# Reading a mixed acidic and greasy surface with a nanobody

## The chemical problem

This site asks a binder to do two unlike things at once. One part of it is helical and studded with acidic side chains, with a lysine set among them. The other is a loop with small and greasy side chains, where water must be pushed aside. A binder has to pair charges on one side and bury hydrophobic surface on the other.

The target is the lysozyme inhibitor LprI-like N-terminal domain-containing protein from Pseudomonadota, and the binder is a nanobody. Structures and outcomes alike are computational predictions, taken from a model's own scoring of the interface and not from any measurement. Whether any of these designs really binds is unknown.

Target sequence: MKFRHLLAVLLIVPPLAHATSFDCKKASTFVEKAICANPLLGKLDDALTDNYKGMLATDLGDGGTSLKKEQRAWLAQRNKCTTEKCLIDLYRKRVDDVCDAPVVTGIHAACVQSSDIN

Starting nanobody sequence: EVQLVESGGGLVQAGGSLRLSCAASGSISSIYASRWYRQAPGKQRELVASISSSGSINYVDSVKGRFTISRDNAENTLYLQMNSLKPEDTAVYYCWDYMFGPGRGFYWGQGTQVTVSS

Backbone model:
Amino acid sequence: MKFRHLLAVLLIVPPLAHATSFDCKKASTFVEKAICANPLLGKLDDALTDNYKGMLATDLGDGGTSLKKEQRAWLAQRNKCTTEKCLIDLYRKRVDDVCDAPVVTGIHAACVQSSDIN
Amino acid sequence: EVQLVESGGGLVQAGGSLRLSCAASGSISSIYASRWYRQAPGKQRELVASISSSGSINYVDSVKGRFTISRDNAENTLYLQMNSLKPEDTAVYYCWDYMFGPGRGFYWGQGTQVTVSS
């Protein structure tokens, strides 16, 4: 029997593959409901979260300050989507773009590419 | 939990062939993507080949036509067939998986040494 693990932060991260950034039981907006209901969006949210955390674990030169600021701005942009196509396009672009952040020691972390997620 | 173990490395003369294997064990969920990376002495780790869950395959230009990536999903084993080996292929080769579901995350093998003598 597997136990669900819920991470309760401002970006809520449920243990189910439906949404990593928030609790789907409390989904109320179009954006939140779409992410929880669409398996592809759930997978993209997982991938973005994993790429973002992987990049924060590298040596970014500024302690991750710019990347964190970019992510907050991206979340605000995501929350303005009114269609699933908007969400999918934003997520696919961000999954890839988060790994372009400059690193001191070279390696672009071994990030998953949005084209790997279907 | 999940472990990736490479095998098949060794010493080979230029023009020879090697087949690398990467066996995944433990609580394996669905795999989004699998890759081979390599790191030569004094160099950064670089992507060699990738295969997605949908079967999309990519190679770095320096190995196209010589290396073949494949995956046996029933045995959870990733392969790299390396033909026409060159001294420039000398490196530690690492496998990498990105998984979703309960064991979601990035996994690396320990590496296997490939040495190509001239």

Residues are numbered sequentially along each chain, not by an antibody scheme. In the starting model, the binder's Arg104 and Tyr98 in CDR3 met the target's acidic helix at Asp46 and Asp50. Trp96 and Phe106, also in CDR3, covered the target's loop at Cys111 and Val112. From CDR1, Tyr32 lay against the target's Lys43 and Ile117, while Arg35 paired with Asp116. Each variant below was built from the working design of the moment, and compared with it.

## The CDR3 tip beside Lys43 and Asp46

The first variant carried the change F100Y, at the tip of CDR3. It was more likely to bind, by the model, and became the working design. Phe100 had packed only on the target's Lys43. Tyr100 kept that contact and added packing and a hydrogen bond to Asp46, while the binder's Tyr32 gained a hydrogen bond to Lys43. The likely benefit is that tyrosine keeps the aromatic ring and adds a polar group beside an acidic residue.

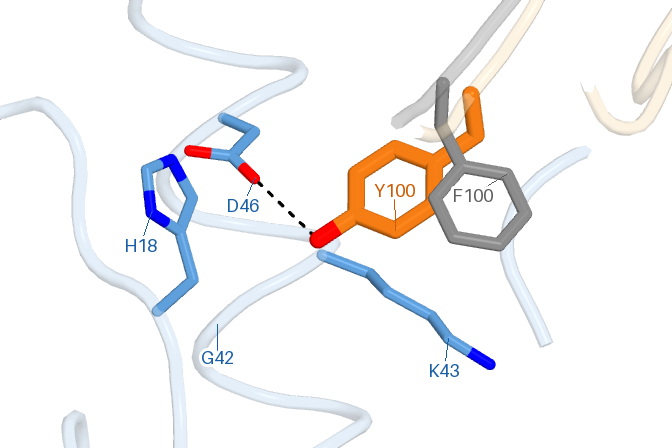
Close-up of F100Y, with the old side chain in gray, the new one in orange, and the target's His18, Gly42, Lys43 and Asp46 in blue. Dashes in these pictures mark polar contacts in a single prediction; the description keeps to bonds found in a majority of the models.

The next variant changed the same residue again, Y100D. The calculation disfavored it strongly, and the working design stood. The packing on Lys43 and the hydrogen bond to Asp46 disappeared, leaving Asp100 close to the target's Asp46. Tyr32 also lost its hydrogen bond to Lys43. Repulsion between two negative charges is a probable cause.

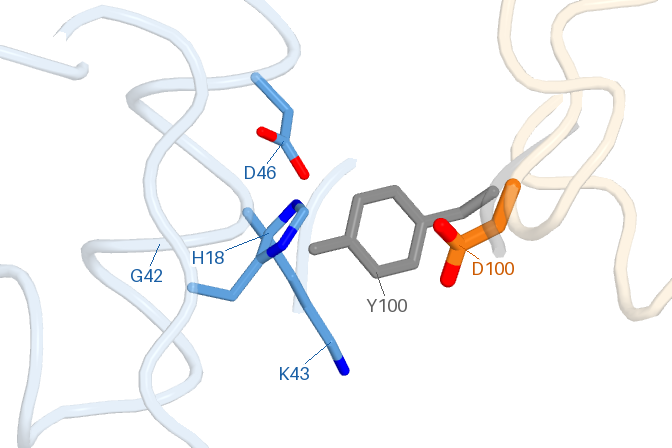
Close-up of Y100D near the target's His18, Gly42, Lys43 and Asp46.

## The greasy loop under Phe106

F106G altered a CDR3 residue facing the target's loop. This variant ranked far worse and was set aside. Phe106 had packed on the target's Asp50, Cys111 and Val112; Gly106 made no lasting contact with the target. Glycine has no side chain to fill the space, which probably accounts for much of the loss.

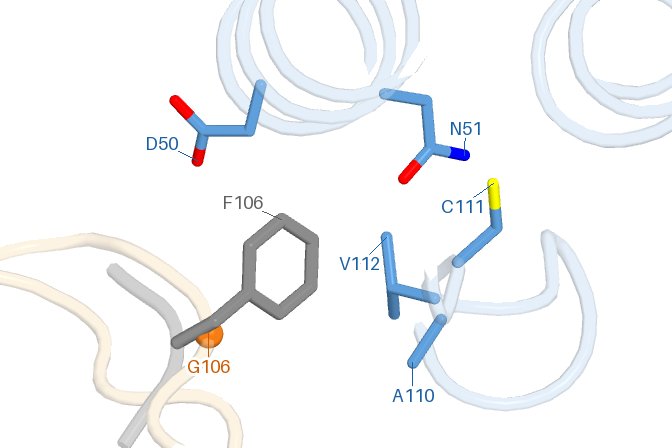
Close-up of F106G near the target's Asp50, Asn51, Ala110, Cys111 and Val112.

## Arg35 and Asp116

R35L replaced a charged CDR1 residue with a greasy one. The variant was a much poorer predicted binder, and the change was not kept. Arg35 had formed a salt bridge with the target's Asp116 and a hydrogen bond to the backbone of Cys111. Leu35 held no stable contact. The model shows what was lost, but this alone does not settle why the penalty was so large.

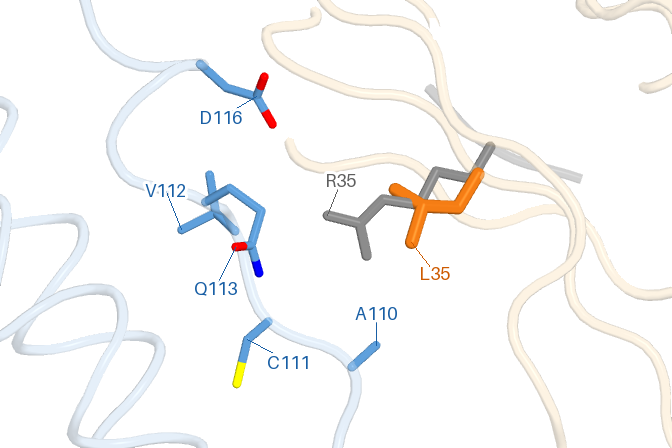
Close-up of R35L near the target's Ala110, Cys111, Val112, Gln113 and Asp116.

## CDR2 and the CDR3 contacts

Two changes came together in the following variant, S54P in CDR2 and R104N in CDR3. It was computed to be far less favorable, and neither was retained. Ser54 had made no settled contact, and Pro54 only grazed the target's Asn118. Arg104 had bridged Asp46 and Asp50 and bonded to Thr20, whereas Asn104 kept only a hydrogen bond to Asp50. Tyr100 lost its bond to Asp46 as well. Asparagine carries no charge to pair with the aspartates, a plausible reason, though the pair was never separated.

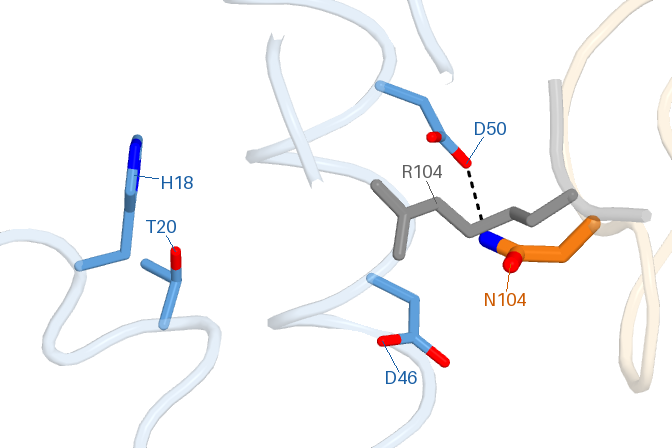
Close-up of R104N near the target's His18, Thr20, Asp46 and Asp50.

S52T, in CDR2, was then paired with F106G. This variant ranked worse, and the working design was unchanged. Residue 52 brushed the target's Asp116 both before and after. Gly106 again gave up the contacts of Phe106 with Asp50, Cys111 and Val112, while the binder's Arg45 newly packed on Ile107. The missing aromatic ring is the likelier problem. The drop was smaller than with F106G alone, but the contacts do not show whether Thr52 helped.

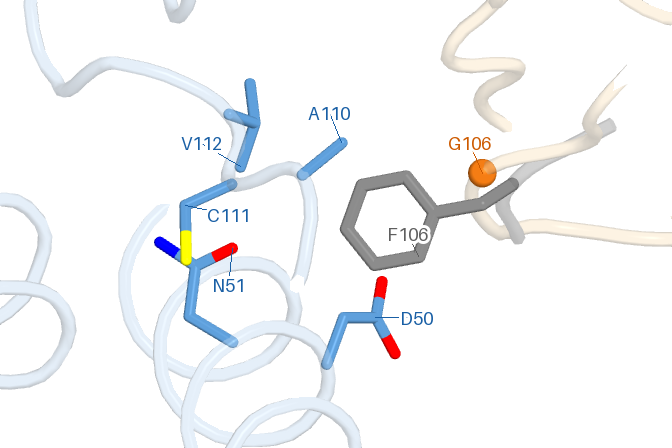
Close-up of F106G, from the variant that also carried S52T, near the target's Asp50, Asn51, Ala110, Cys111 and Val112.

## Aromatic positions across CDR3 and CDR1

Y100K put a positive charge at the CDR3 tip. By the model, the variant was far less likely to bind, and it was dropped. Tyr100 had packed on the target's Lys43 and Asp46 and bonded to the latter; Lys100 had no placement the model could be sure of. Lysine might have suited Asp46, but it lacks an aromatic ring and shares its charge with Lys43, which may be why it failed to serve here.

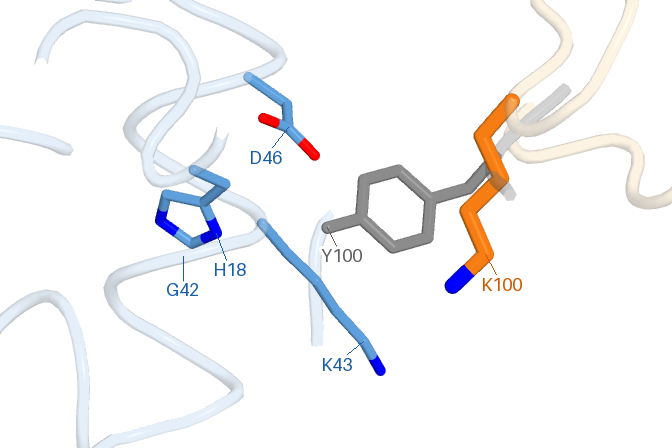
Close-up of Y100K near the target's His18, Gly42, Lys43 and Asp46.

Y100L and F106G were next combined. The calculation disfavored the pair heavily, and the working design remained. The model could not place either new side chain reliably, so the fate of the old contacts with Lys43 and Asp46, and with Asp50, Cys111 and Val112, is uncertain. Two aromatic rings were removed together, and the loss cannot be divided between them.

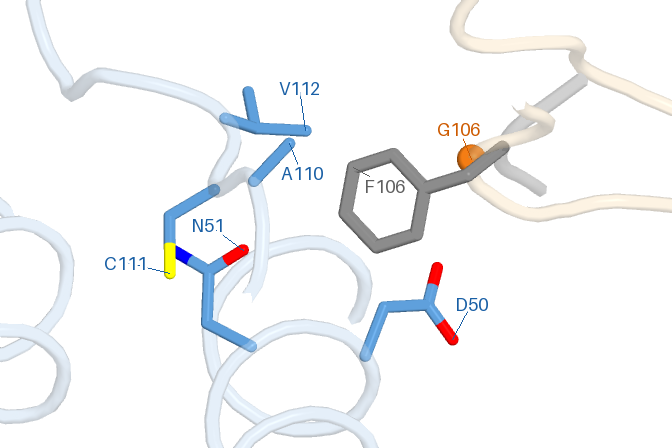
Close-up of F106G, from the variant that also carried Y100L, near the target's Asp50, Asn51, Ala110, Cys111 and Val112.

Another variant joined Y32Q in CDR1 to F106Y in CDR3. It ranked far worse and went no further. Gln32 only skimmed the target's Lys43, Asp116 and Asn118, where Tyr32 had packed on Lys43 and Ile117 and bonded to Lys43. Tyr106 still packed on Asp50 and Cys111 and gained hydrogen bonds to Asn51, but no longer packed on Val112. Arg104 newly packed on Thr20. Losing the ring at position 32 may have mattered most, but the variant does not isolate it.

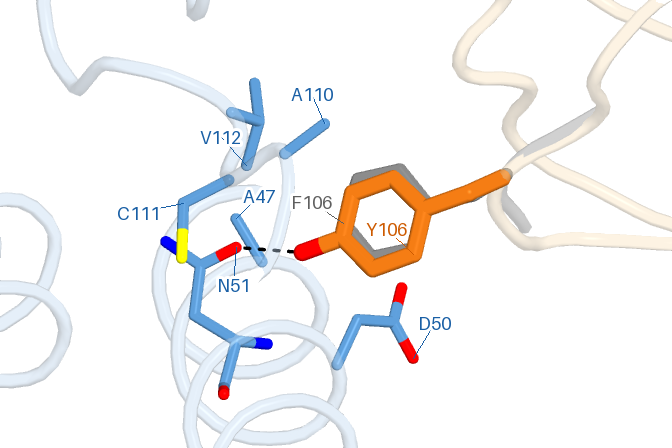
Close-up of F106Y, from the variant that also carried Y32Q, near the target's Ala47, Asp50, Asn51, Ala110, Cys111 and Val112.

Y32H was tried alongside F106G. The result was a much poorer predicted binder, and both changes were discarded. Neither residue had a trustworthy position in the model, so no new contacts can be read. The removal of Phe106 fits the outcome, while the part played by His32 remains open.

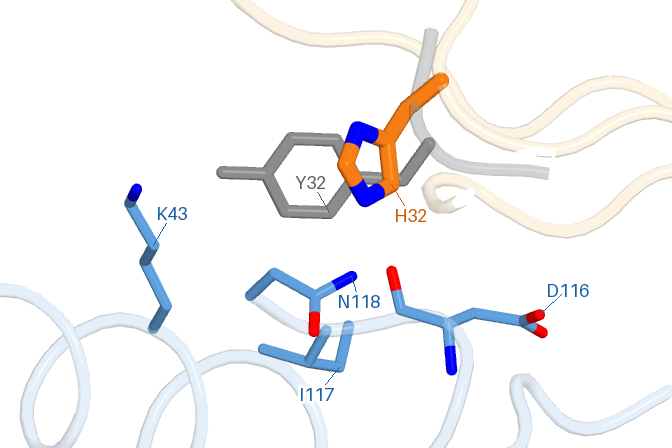
Close-up of Y32H, from the variant that also carried F106G, laid onto the earlier design's pose near the target's Lys43, Asp116, Ile117 and Asn118.

Y100S and F106T placed small polar residues at two aromatic positions. This variant was computed to be far less favorable, and the working design held. The new side chains again lacked a dependable pose. Both are too small to cover the surface that Tyr100 and Phe106 had covered on the target, a reasonable explanation for the pair but not for either alone.

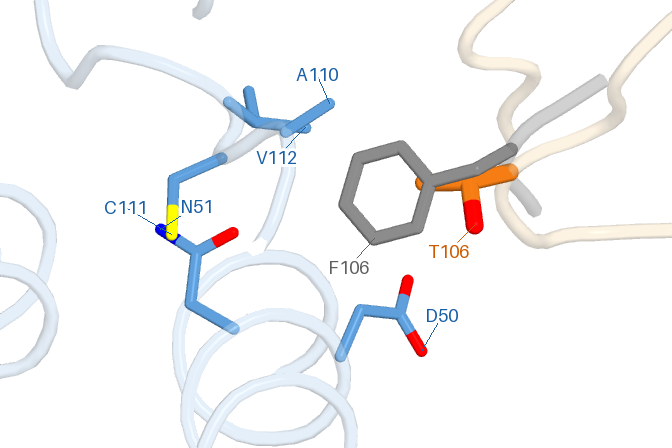
Close-up of F106T, from the variant that also carried Y100S, near the target's Asp50, Asn51, Ala110, Cys111 and Val112.

Y98Q was a single change in the middle of CDR3. It was strongly disfavored by the calculation and was not carried forward. Tyr98 had packed on the target's Asp50 and Val112 and hydrogen-bonded to Asp50. The placement of Gln98 was uncertain. Glutamine is polar but has no ring, so the loss of aromatic packing is a likely factor.

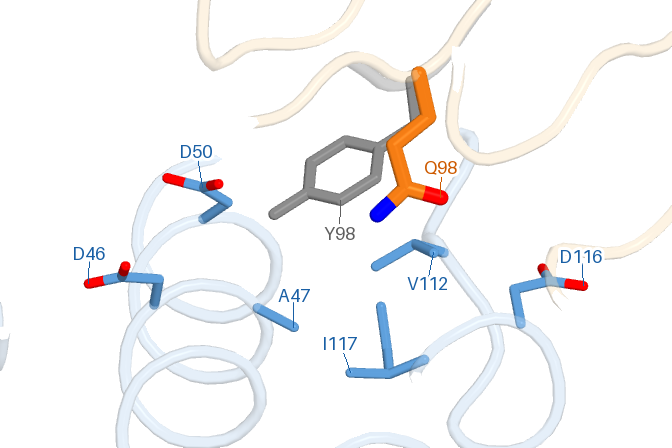
Close-up of Y98Q, laid onto the earlier design's pose near the target's Asp46, Ala47, Asp50, Val112, Asp116 and Ile117.

## Position 35 in other forms

R35I brought a different greasy side chain to the Asp116 site. The variant ranked about level with the working design, which was kept. Ile35 merely touched the target's Cys111, having lost the salt bridge to Asp116 and the hydrogen bond to the Cys111 backbone. Phe106 shifted, packing on Asn51 but no longer on Cys111. Leu35 had lost the same polar contacts at great predicted cost, so the contacts do not explain why isoleucine was tolerated.

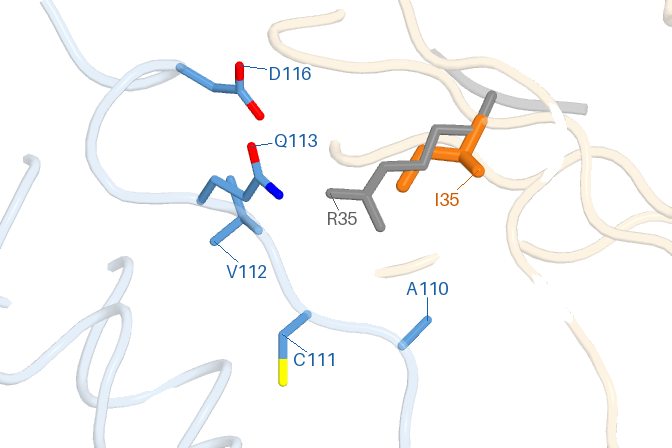
Close-up of R35I near the target's Ala110, Cys111, Val112, Gln113 and Asp116.

R35F and Y98F were then made together. The variant was far less likely to bind, by the model, and was abandoned. Neither phenylalanine had a reliable pose. Both changes removed groups that had made polar contacts, to Asp116 and the Cys111 backbone at one site and to Asp50 at the other. The pair leaves open which loss counted.

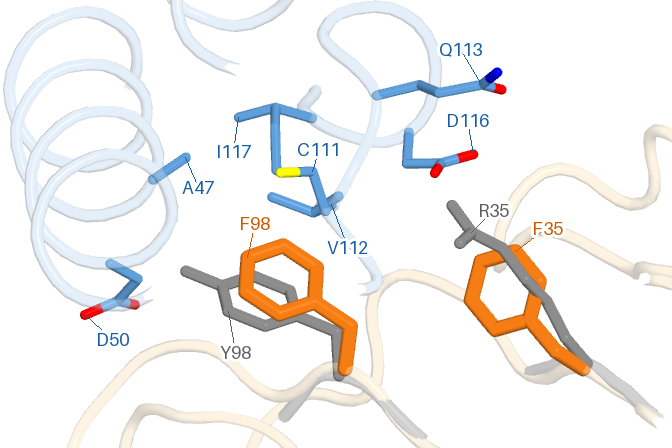
Close-up of Y98F and R35F, laid onto the earlier design's pose near the target's Ala47, Asp50, Cys111, Val112, Gln113, Asp116 and Ile117.

## The CDR2 edge beside Asn118

S53R placed a long, charged side chain in CDR2. The variant was a better predicted binder and became the working design. Ser53 had just reached the target's Asp116, and Arg53 just reached Asn118. Contacts this slight do not explain the gain.

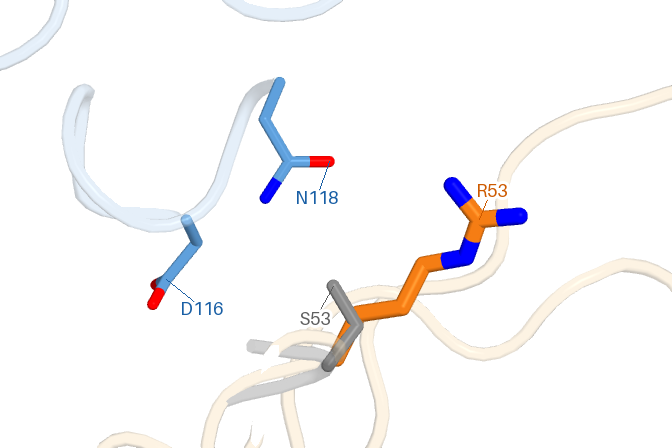
Close-up of S53R near the target's Asp116 and Asn118.

Y32F in CDR1 and S54N in CDR2 were introduced together. This variant ranked better and replaced the working design. Phe32 kept the packing on the target's Lys43 and Ile117 but gave up the hydrogen bond to Lys43. Asn54 lightly touched Asn118. Nearby, the binder's Ser52 gained a hydrogen bond to Asp116, and Arg53 gained one to Asn118. These new polar contacts may underlie the gain, but credit cannot be assigned to either change.

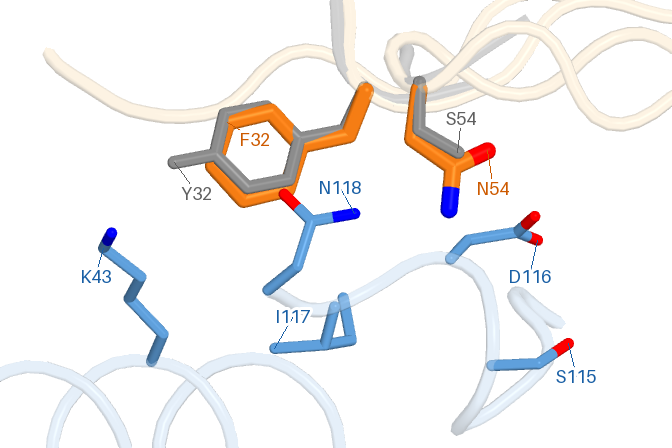
Close-up of Y32F and S54N near the target's Lys43, Ser115, Asp116, Ile117 and Asn118.

## Between the acidic helix and the loop

R104Y and F106L were combined in CDR3. The calculation disfavored the variant by a wide margin, and the working design was untouched. Arg104 had held salt bridges to the target's Asp46 and Asp50, and Phe106 had packed on Asp50, Cys111 and Val112. Neither replacement was placed with confidence. The loss of positive charge beside the aspartates is a plausible contributor, inseparable here from the loss of the ring.

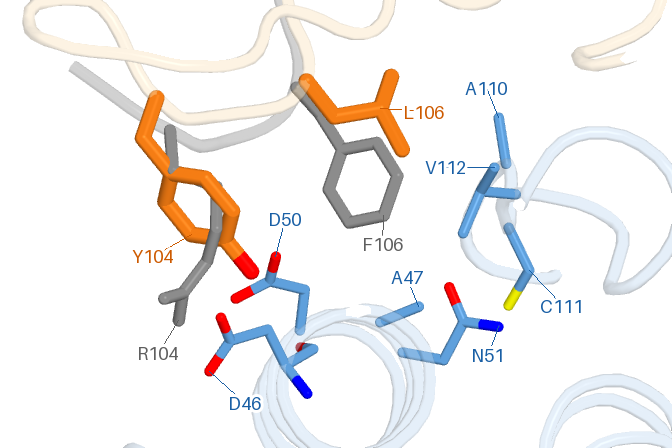
Close-up of R104Y and F106L, laid onto the earlier design's pose near the target's Asp46, Ala47, Asp50, Asn51, Ala110, Cys111 and Val112.

## Ser52 against Asp116

S52P changed a CDR2 residue facing the end of the site. It ranked far worse and was rejected. Ser52 had hydrogen-bonded to the target's Asp116, which Pro52 only grazed, and Arg53 lost its bond to Asn118. Proline's side chain has no polar group to replace serine's hydroxyl, which probably contributed.

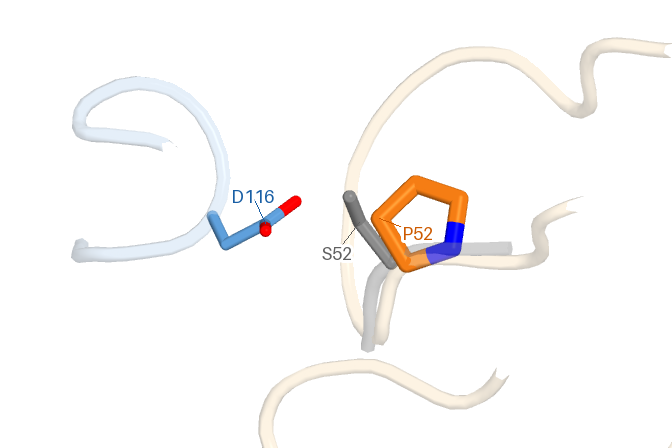
Close-up of S52P near the target's Asp116.

## The finished design

The best design overall was the one that combined F100Y, S53R, Y32F and S54N. By the model, it was far more likely to bind than the starting nanobody, and its predicted interface was confident.

Final nanobody sequence: EVQLVESGGGLVQAGGSLRLSCAASGSISSIFASRWYRQAPGKQRELVASISRNGSINYVDSVKGRFTISRDNAENTLYLQMNSLKPEDTAVYYCWDYMYGPGRGFYWGQGTQVTVSS

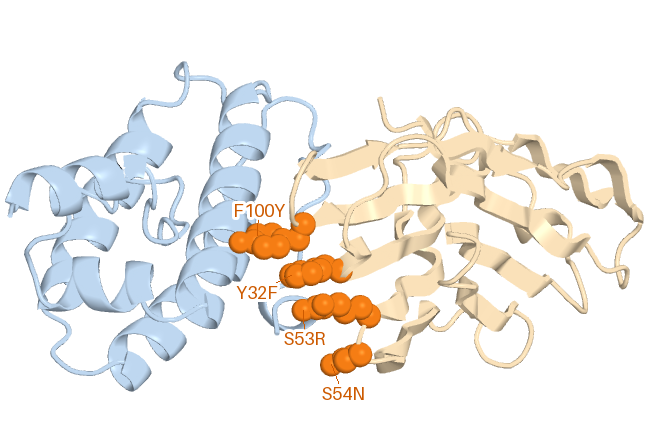
The whole final complex, with the target in pale blue, the binder in pale orange, and the side chains that differ from the start as orange spheres.

## What this target wants from a binder

The predictions favor an aromatic frame with charge placed precisely around it. At position 100, tyrosine was preferred to phenylalanine, and both aspartate and lysine were heavily penalized: the spot between the target's Lys43 and Asp46 seems to want a ring with a polar group, not a full charge. At position 106, phenylalanine facing Cys111 and Val112 should be kept. Glycine alone was costly there, while tyrosine, threonine and leucine appeared only in poor combinations. Position 98 favors tyrosine over glutamine; phenylalanine there was tested only alongside R35F.

Position 32 accepts phenylalanine, at least together with S54N, and its packing on Lys43 and Ile117 appears to matter more than a hydrogen bond. Arginine at 104 suits the acidic pair Asp46 and Asp50, though each replacement came with another change. Position 35 is less clear: arginine pairs well with Asp116, isoleucine was about equal, and leucine was much poorer.

In CDR2, the predictions favor serine at 52, near Asp116, and arginine at 53, near Asn118, even though Arg53 also lies close to the like-charged Lys43. Proline at 52 is best avoided, and the evidence on position 54 is tied to its partners. Trp96, Tyr37, Trp108 and Ala33 also line the final interface, against Ala110, its loop neighbors and Asp116, but they were never varied, so their importance is untested.